# Designing a minibinder against an MmcQ/YjbR family protein

The target is an MmcQ/YjbR family DNA-binding protein from Phenylobacterium sp. Its site combines a largely hydrophobic strand surface with neighboring loops and a helix bearing positive charges. Everything said here about structures and binding comes from computational prediction rather than measurement.

Target sequence: MTSPPPAAVPQASALRAAIQAMPGAGGSPLALPSARGVTLWKVMGRMFAIQTDAPKNQSVILKCDPHLAEILKQQYAGVGHRSHLDRRFWISVTLDADVPLAETQRLVAHSYDLVRAGLTRKQKAELEALAT

Starting binder, 82 residues: MEELLDELEREAGDGPEAALVSFVAQFAREKIEDYRSARADGDEEEAERHYRDAREKAEKLIRWTARRNPERGAEFRRRLNQ

The predicted pose of the binder on its target:
């Protein structure tokens, strides 16, 4: 038996599950007919991930350290930028492409951590209380 | 400025750039909240940085609006400059 078909879990589903386990993380759909399948993931009201789960666009936009972002764009065809957002700090990751699931999960966690680090002291304290 | 952001989003409607307008508007609102928090803490330098950042995002939205509708863009710019 060389290669039974794996029970593939799409990266979009795995990413959503990982985010839902993060303290204080929550999502809301973007209420536009042309943007069906877009979820805004936030922590304490701050966006850290913009996920598109649509028929021809399975992707996530994430905050990223500028140095790491440049390395990732060179390493993966599936990592780019959105010209409409600050290209230094936000990357686009195409899901179920050349970026492995483990790397995508690390990048989502990286984005969450960056945004969490930028919260006010009051917001951080509220978030710590939730993560008991 | 938040009313202006709401109107800029409505102006984009459900057009080709509506989702992008919503993302940028949400980021601007986050900076307005940061501005308020810094003001409440008495940190005027930080508050000014956040307000400037929010204004820059609003100006980007206005420029995008002006490309599609110059008259509406001019109206929004006048309001931002009040």
């Amino acid at each position: 038996m060389t290669s039974p078909p794996p029970a593939a879990v799409p990266q979009a589903s795995a990413l959503r599950a990982a985010i839902q386990a993060m303290p204080g993380a929550g999502g809301s759909p973007l209420a536009l007919p042309s943007a069906r399948g877009v979820t805004l993931w936030k922590v304490m009201g701050r966006m850290f991930a913009i996920q598109t789960d649509a028929p021809k666009n399975q992707s996530v936009i994430l905050k990223c350290d500028p140095h790491l972002a440049e390395i990732l764009k060179q390493q993966y065809a599936g990592v780019g930028h959105r010209s409409h957002l600050d290209r230094r700090f936000w990357i686009s990751v195409t899901l179920d492409a050349d970026v492995p699931l483990a790397e995508t999960q690390r990048l989502v966690a990286h984005s969450y951590d960056l945004v969490r680090a930028g919260l006010t002291r009051k917001q951080k304290a509220e978030l710590e209380a939730l993560a008991t | 400025m938040e009313e202006l952001l709401d109107e800029l989003e409505r102006e984009a409607g459900d057009g080709p750039e509506a989702a992008l307008v919503s993302f940028v508007a949400q980021f601007a609102r986050e900076k307005i909240e940061d501005y308020r928090s810094a003001r409440a803490d008495g940190d005027e330098e930080e508050a000014e940085r956040h307000y400037r950042d929010a204004r820059e995002k609003a100006e980007k939205l206005i420029r995008w609006t002006a490309r599609r509708n110059p008259e509406r863009g001019a109206e929004f710019r006048r309001r931002l400059n009040q």

The binder meets the site mainly through its second helix. Each mutant is made from, and compared with, the best design so far, called the current lead.

## The middle of helix 2

Consider F27A with D41A. Relative to the starting design, predicted affinity is lowered, and the mutant cannot be placed reliably. Binder Phe27 rests against target Met47, Leu85 and Trp90, while binder Asp41 has no consistent partner. Alanine probably leaves that hydrophobic patch underfilled, although the two changes cannot be separated.

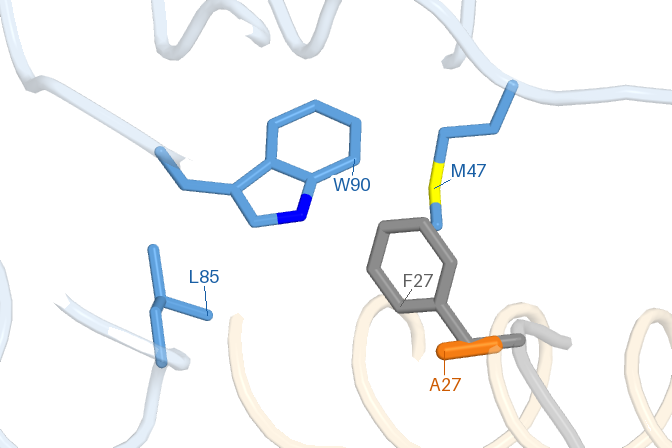
F27A beside target Met47, Leu85 and Trp90, with the old side chain gray, the new one orange and target residues blue. Here and below, any dashes link polar atoms that lie close in one sampled model; only those that persist from model to model count as bonds in the text.

Given Q26Y, the model expects diminished binding. Binder Gln26 lies against target Met47; tyrosine also reaches Lys42 and hydrogen-bonds to the Gly45 and Met47 backbones. However, binder Phe23 loses target Val38, and binder Glu30 loses its hydrogen bond to the Met47 backbone. The ring seems to gain contacts at its neighbors' expense.

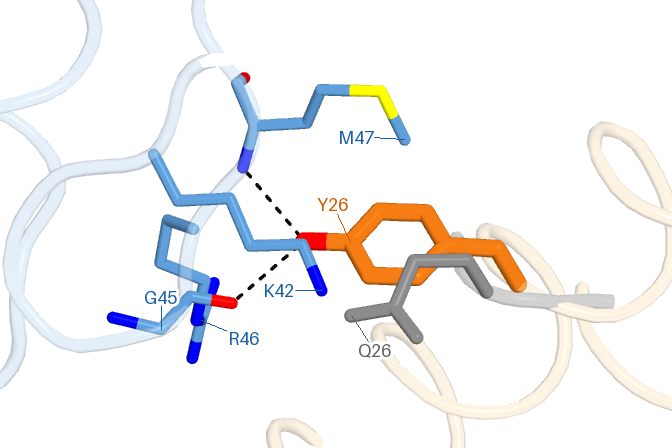
Q26Y with target Lys42, Gly45, Arg46 and Met47.

The E30I, E33A mutant is predicted to engage the target far less strongly than the current lead, with no dependable placement. Binder Glu30 lies along target Arg46 and hydrogen-bonds to the Met47 backbone, while binder Glu33 grazes Arg46. Removing both acids plausibly leaves the arginine in less favorable surroundings.

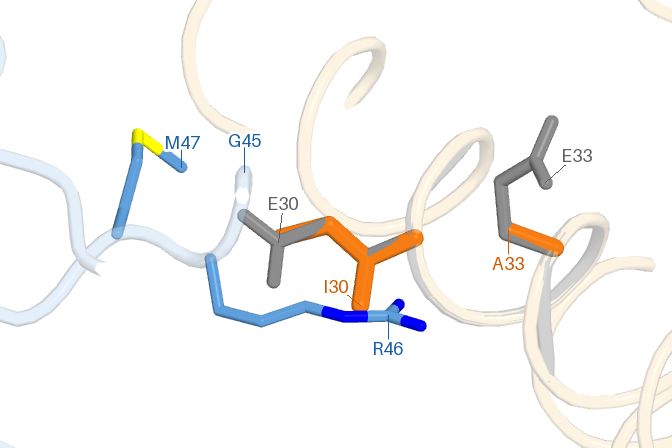
E30I and E33A laid onto the earlier design's pose, with target Gly45, Arg46 and Met47.

The A19W, Q26M mutant is one to drop: predicted binding is far worse, and its position is uncertain. Binder Ala19 just brushes target Leu30, Leu32 and Ala35, where tryptophan may not fit. Methionine also removes the amide of binder Gln26 beside target Met47, so either change could be responsible.

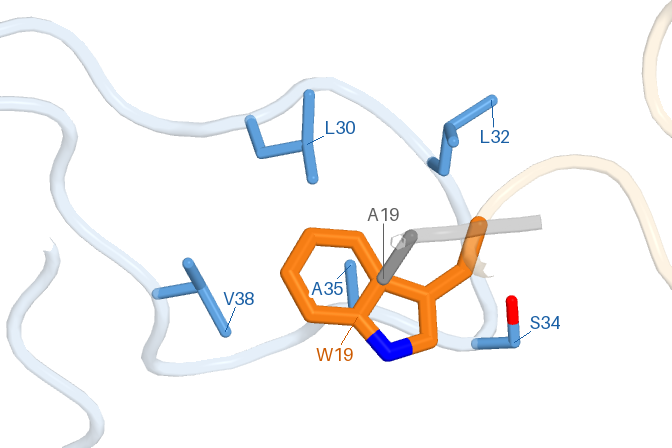
A19W with target Leu30, Leu32, Ser34, Ala35 and Val38.

If the binder undergoes Q26L and E30W, its complex is expected to form far less readily. No trustworthy arrangement emerges. Both changes put hydrophobic groups near target Arg46 and Met47, where exposed backbone probably prefers polar partners.

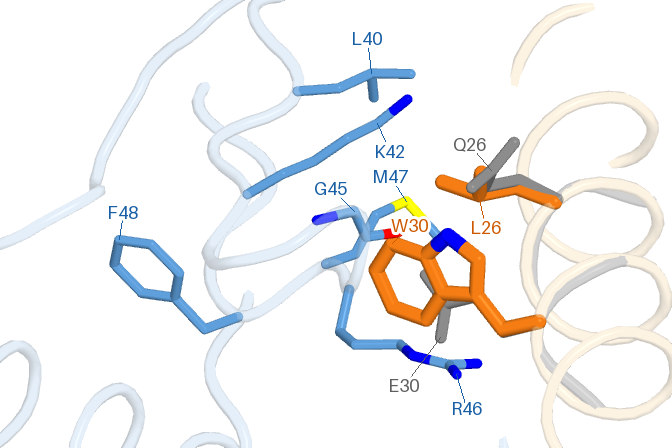
Q26L and E30W laid onto the earlier design's pose, with target Lys42, Gly45, Arg46 and Met47.

## The start of helix 2 and the target's loops

The A18F mutant, built from the current lead, is the weaker predicted binder. Binder Ala18 only skims target Leu32. A phenyl ring may crowd that loop, but without a reliable model of the complex this remains a guess.

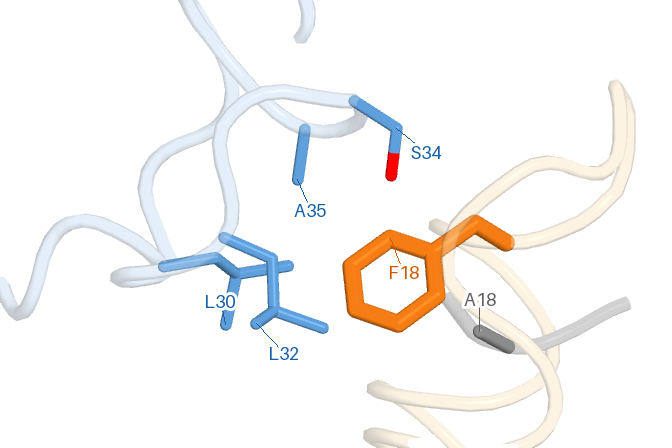
A18F with target Leu30, Leu32, Ser34 and Ala35.

Consider L20D with A40E. Predicted affinity is raised, and this mutant becomes the current lead. Binder Asp20 keeps leucine's contact with target His84 and adds a salt bridge to Arg82, whereas position 40 has no consistent partner before or after. Binder Gln26 gains a hydrogen bond to the target's Gly45 backbone, and binder Ala18 and Glu33 settle against target Leu32 and Arg46, respectively. The new charge pair is a plausible explanation, though it is not tested alone.

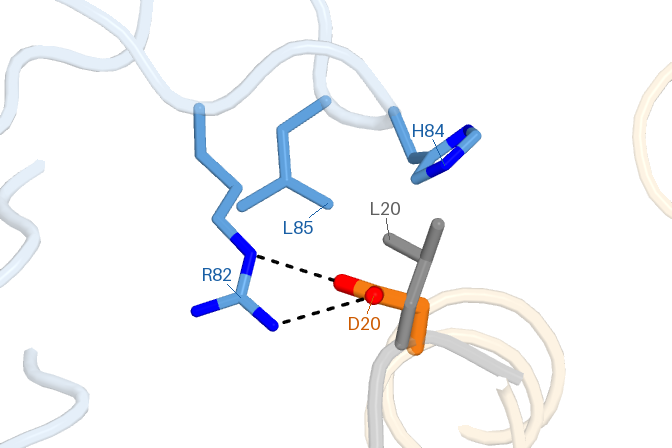
L20D with target Arg82, His84 and Leu85.

## Along the target's Gly45 to Met47 segment

Given Q26Y in this new background, the model expects diminished binding. Tyrosine keeps glutamine's contacts with target Gly45 and Met47 and adds a hydrogen bond to the Met47 backbone. Binder Glu30 again loses its own bond to that backbone, and binder Glu33 leaves target Arg46. The repetition suggests that Tyr26 and Glu30 compete for the same spot.

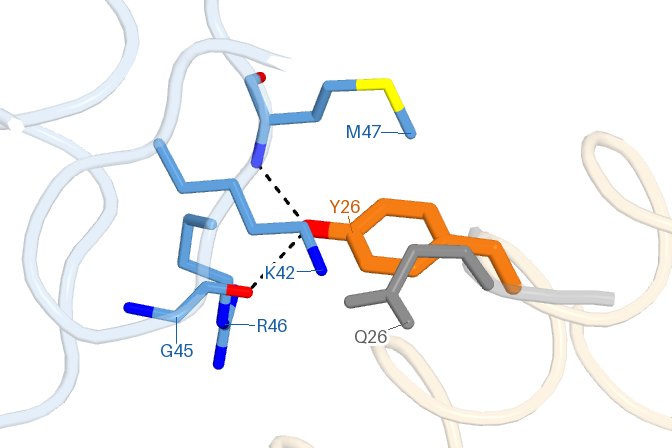
Q26Y with target Lys42, Gly45, Arg46 and Met47.

The Q26R, S37Q mutant is predicted to engage the target far less strongly, and its placement is unresolved. Arginine replaces the binder's hydrogen-bond partner for target Gly45 and brings positive charge near Lys42 and Arg46, which may repel it. Glutamine could also crowd target Thr120, where binder Ser37 sits.

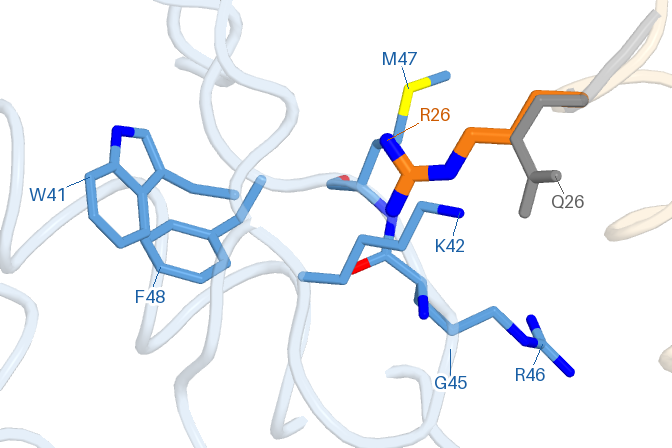
Q26R laid onto the earlier design's pose, with target Lys42, Gly45, Arg46 and Met47.

The D34Y, K60H mutant is another to drop, with far worse predicted binding and no credible placement. Tyrosine cannot make binder Asp34's salt bridge to target Arg46. Histidine may be too short to replace binder Lys60, which lies against target His84 and hydrogen-bonds to its backbone.

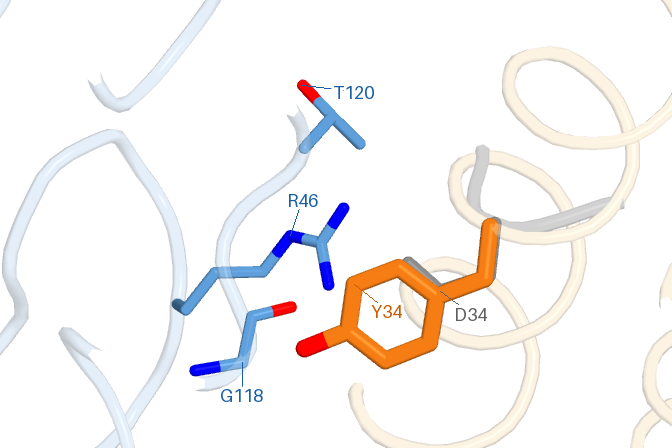
D34Y laid onto the earlier design's pose, with target Arg46, Gly118 and Thr120.

If the binder undergoes F27E and W64I, its complex is expected to form far less readily. The model finds no firm arrangement. Glutamate at 27 would face target Met47, Leu85 and Trp90, a costly place to bury charge, while isoleucine alters binder Trp64's contact with target His84.

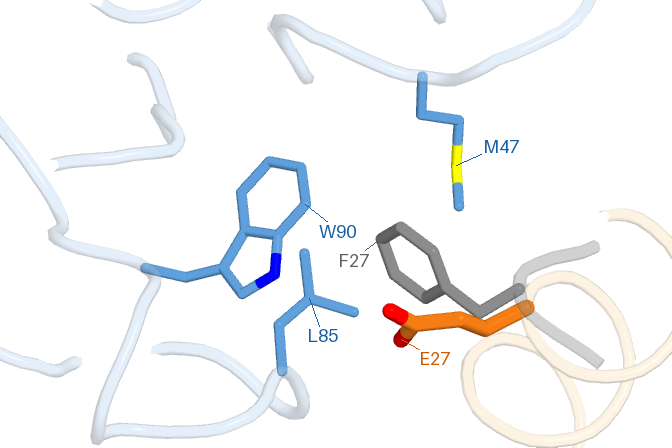
F27E with target Met47, Leu85 and Trp90.

The E30F mutant, built from the current lead, is by far the weaker predicted binder and cannot be positioned with confidence. This single change isolates binder Glu30. Phenylalanine can neither complement target Arg46's charge nor hydrogen-bond through its side chain to the Met47 backbone, and its bulk may add to the cost.

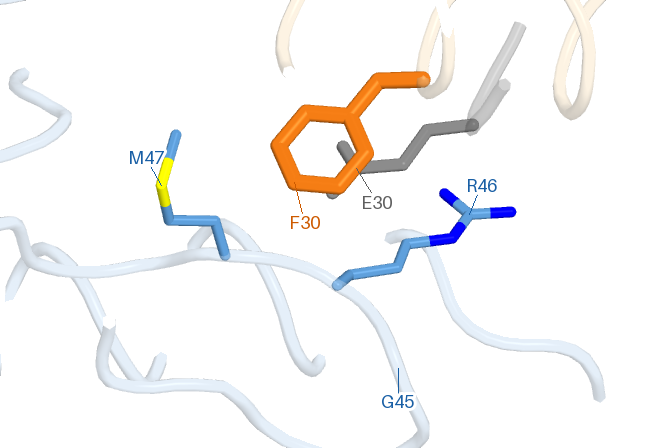
E30F with target Gly45, Arg46 and Met47.

## Around target His84 and across the site

Consider W64M. Predicted affinity is raised, making this mutant the current lead. Methionine rests against target His84 as tryptophan does, and binder Glu17 gains a hydrogen bond to that histidine. Binder Ala18, Glu33 and Ser37 loosen their contacts with target Leu32, Arg46 and Thr120, respectively, though Glu33 forms a salt bridge with Arg46. A slimmer, flexible side chain may let His84 settle better among its partners.

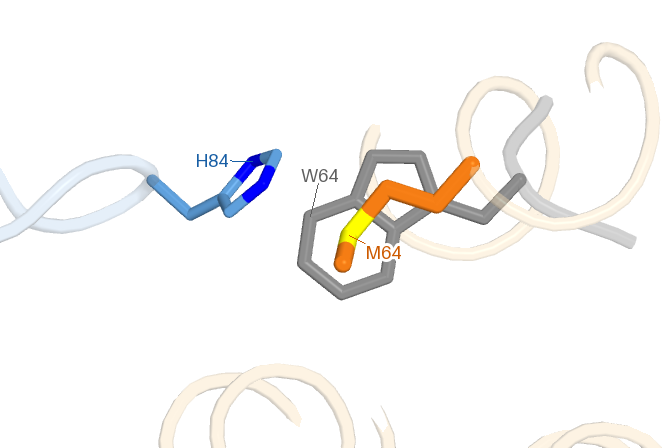
W64M beside target His84.

Given E33P with S37R, the model expects greatly diminished binding. Binder Arg37 lies more fully against target Thr120 than serine does, but Pro33 gives up the salt bridge to target Arg46. Proline may also distort helix 2, and the added positive charge may suit this basic region poorly.

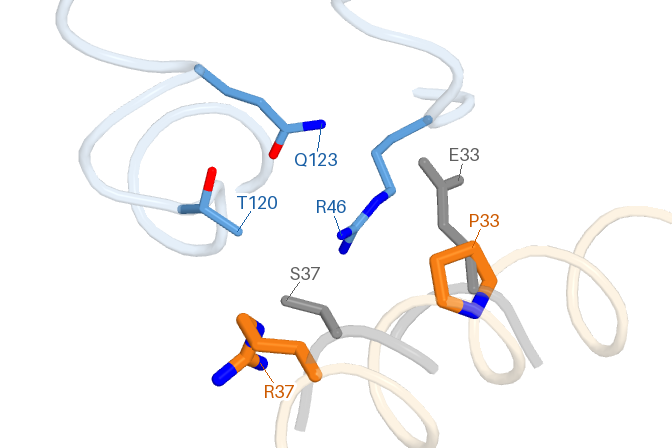
E33P and S37R with target Arg46, Thr120 and Gln123.

The A18M, M64L mutant is predicted to engage the target far less strongly. Binder Met18 makes fuller contact with target Leu32, and Leu64 still meets target His84. Binder Phe23 gains target Ile61, and binder Lys60 bonds to the His84 backbone. However, binder Asp14 loses target Pro33 and its hydrogen bonds to Ser34. Bulk at 18 may push that loop away, although leucine could share the blame.

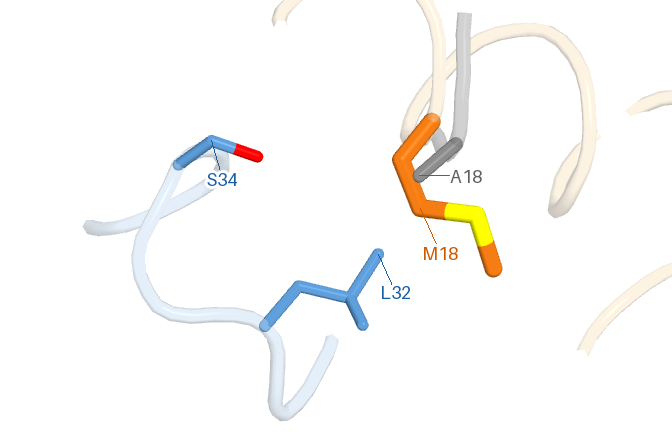
A18M with target Leu32 and Ser34.

The E33Q, M64H mutant is also dropped, as predicted binding is worse. Neutral Gln33 loses the salt bridge to target Arg46, and binder His64 hardly reaches target His84. Binder Glu17 and Lys60 gain contacts with His84, but these apparently do not compensate.

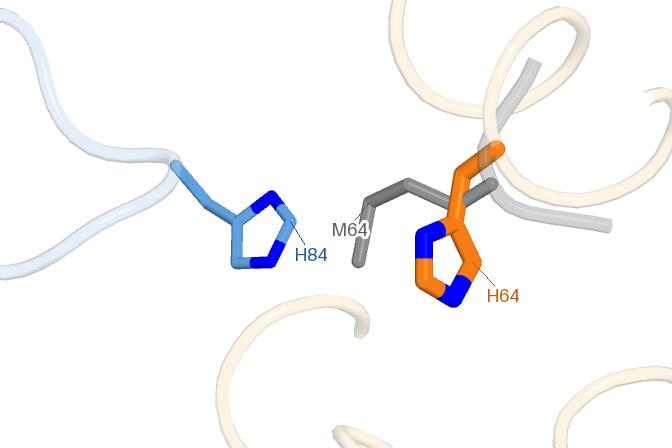
M64H beside target His84.

If the binder undergoes E17R and E30P, its complex is expected to form far less readily. Binder Arg17 loses the hydrogen bond to target His84. Binder Pro30 still touches target Arg46 but loses the Met47 backbone bond, and binder Glu33's salt bridge disappears. New contacts from binder Ala18 to target Leu32 and binder Gln26 to target Lys42 seem too little to offset this.

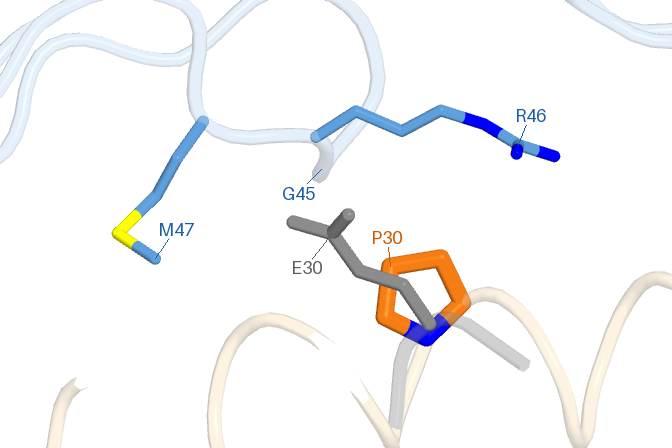
E30P with target Gly45, Arg46 and Met47.

The F27L, E46G mutant, built from the current lead, is the stronger predicted binder and is carried forward. Binder Leu27 keeps target Met47 and Trp90 while releasing Leu85, and binder Ser37 regains target Thr120. Binder position 46, in helix 3, has no consistent target partner either way. Leucine may fit the patch more comfortably while staying hydrophobic, but the contacts do not clearly explain the gain, and glycine may contribute.

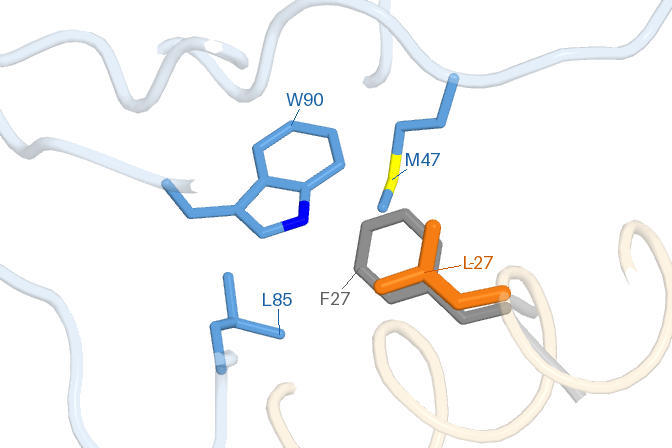
F27L with target Met47, Leu85 and Trp90.

## The whole interface

This last mutant is the best overall. It carries L20D, F27L, A40E, E46G and W64M, has a confidently modelled interface, and is predicted to bind far better than the starting design.

Final sequence: MEELLDELEREAGDGPEAADVSFVAQLAREKIEDYRSAREDGDEEGAERHYRDAREKAEKLIRMTARRNPERGAEFRRRLNQ

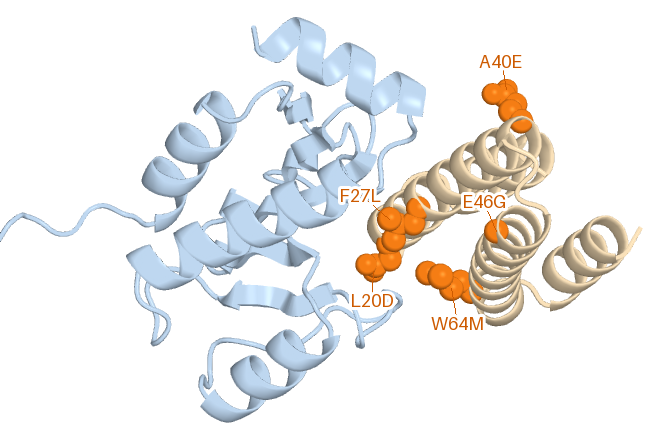
The final complex, with the target pale blue, the binder pale orange and side chains that differ from the start as orange spheres.

The predictions favor a hydrophobic center. Binder Phe23, never varied, covers target Leu30, Val38, Leu40 and Ile50. Position 27 suits a substantial nonpolar side chain, such as leucine, against target Met47 and Trp90.

Around that center, they favor acids and hydrogen-bond partners. Binder Glu30, Glu33 and Asp34 surround target Arg46, while binder Gln26 and Glu30 bond to the target's Gly45 and Met47 backbones. Binder Asp20 pairs with target Arg82, and in the final model binder Glu40 and Asp41 pair with target Lys122 and Arg121. Target His84 is best served by binder Glu17, Asp20, Val24 and Lys60, with methionine at 64, and target Ser34 bonds to binder Asp14.

The predictions disfavor aromatic rings at binder positions 26 and 30, and bulk at 18. With less certainty, because these changes come in pairs, they also disfavor tryptophan at 19, alanine or glutamate at 27, proline within helix 2, added arginines, and loss of the acids facing target Arg46.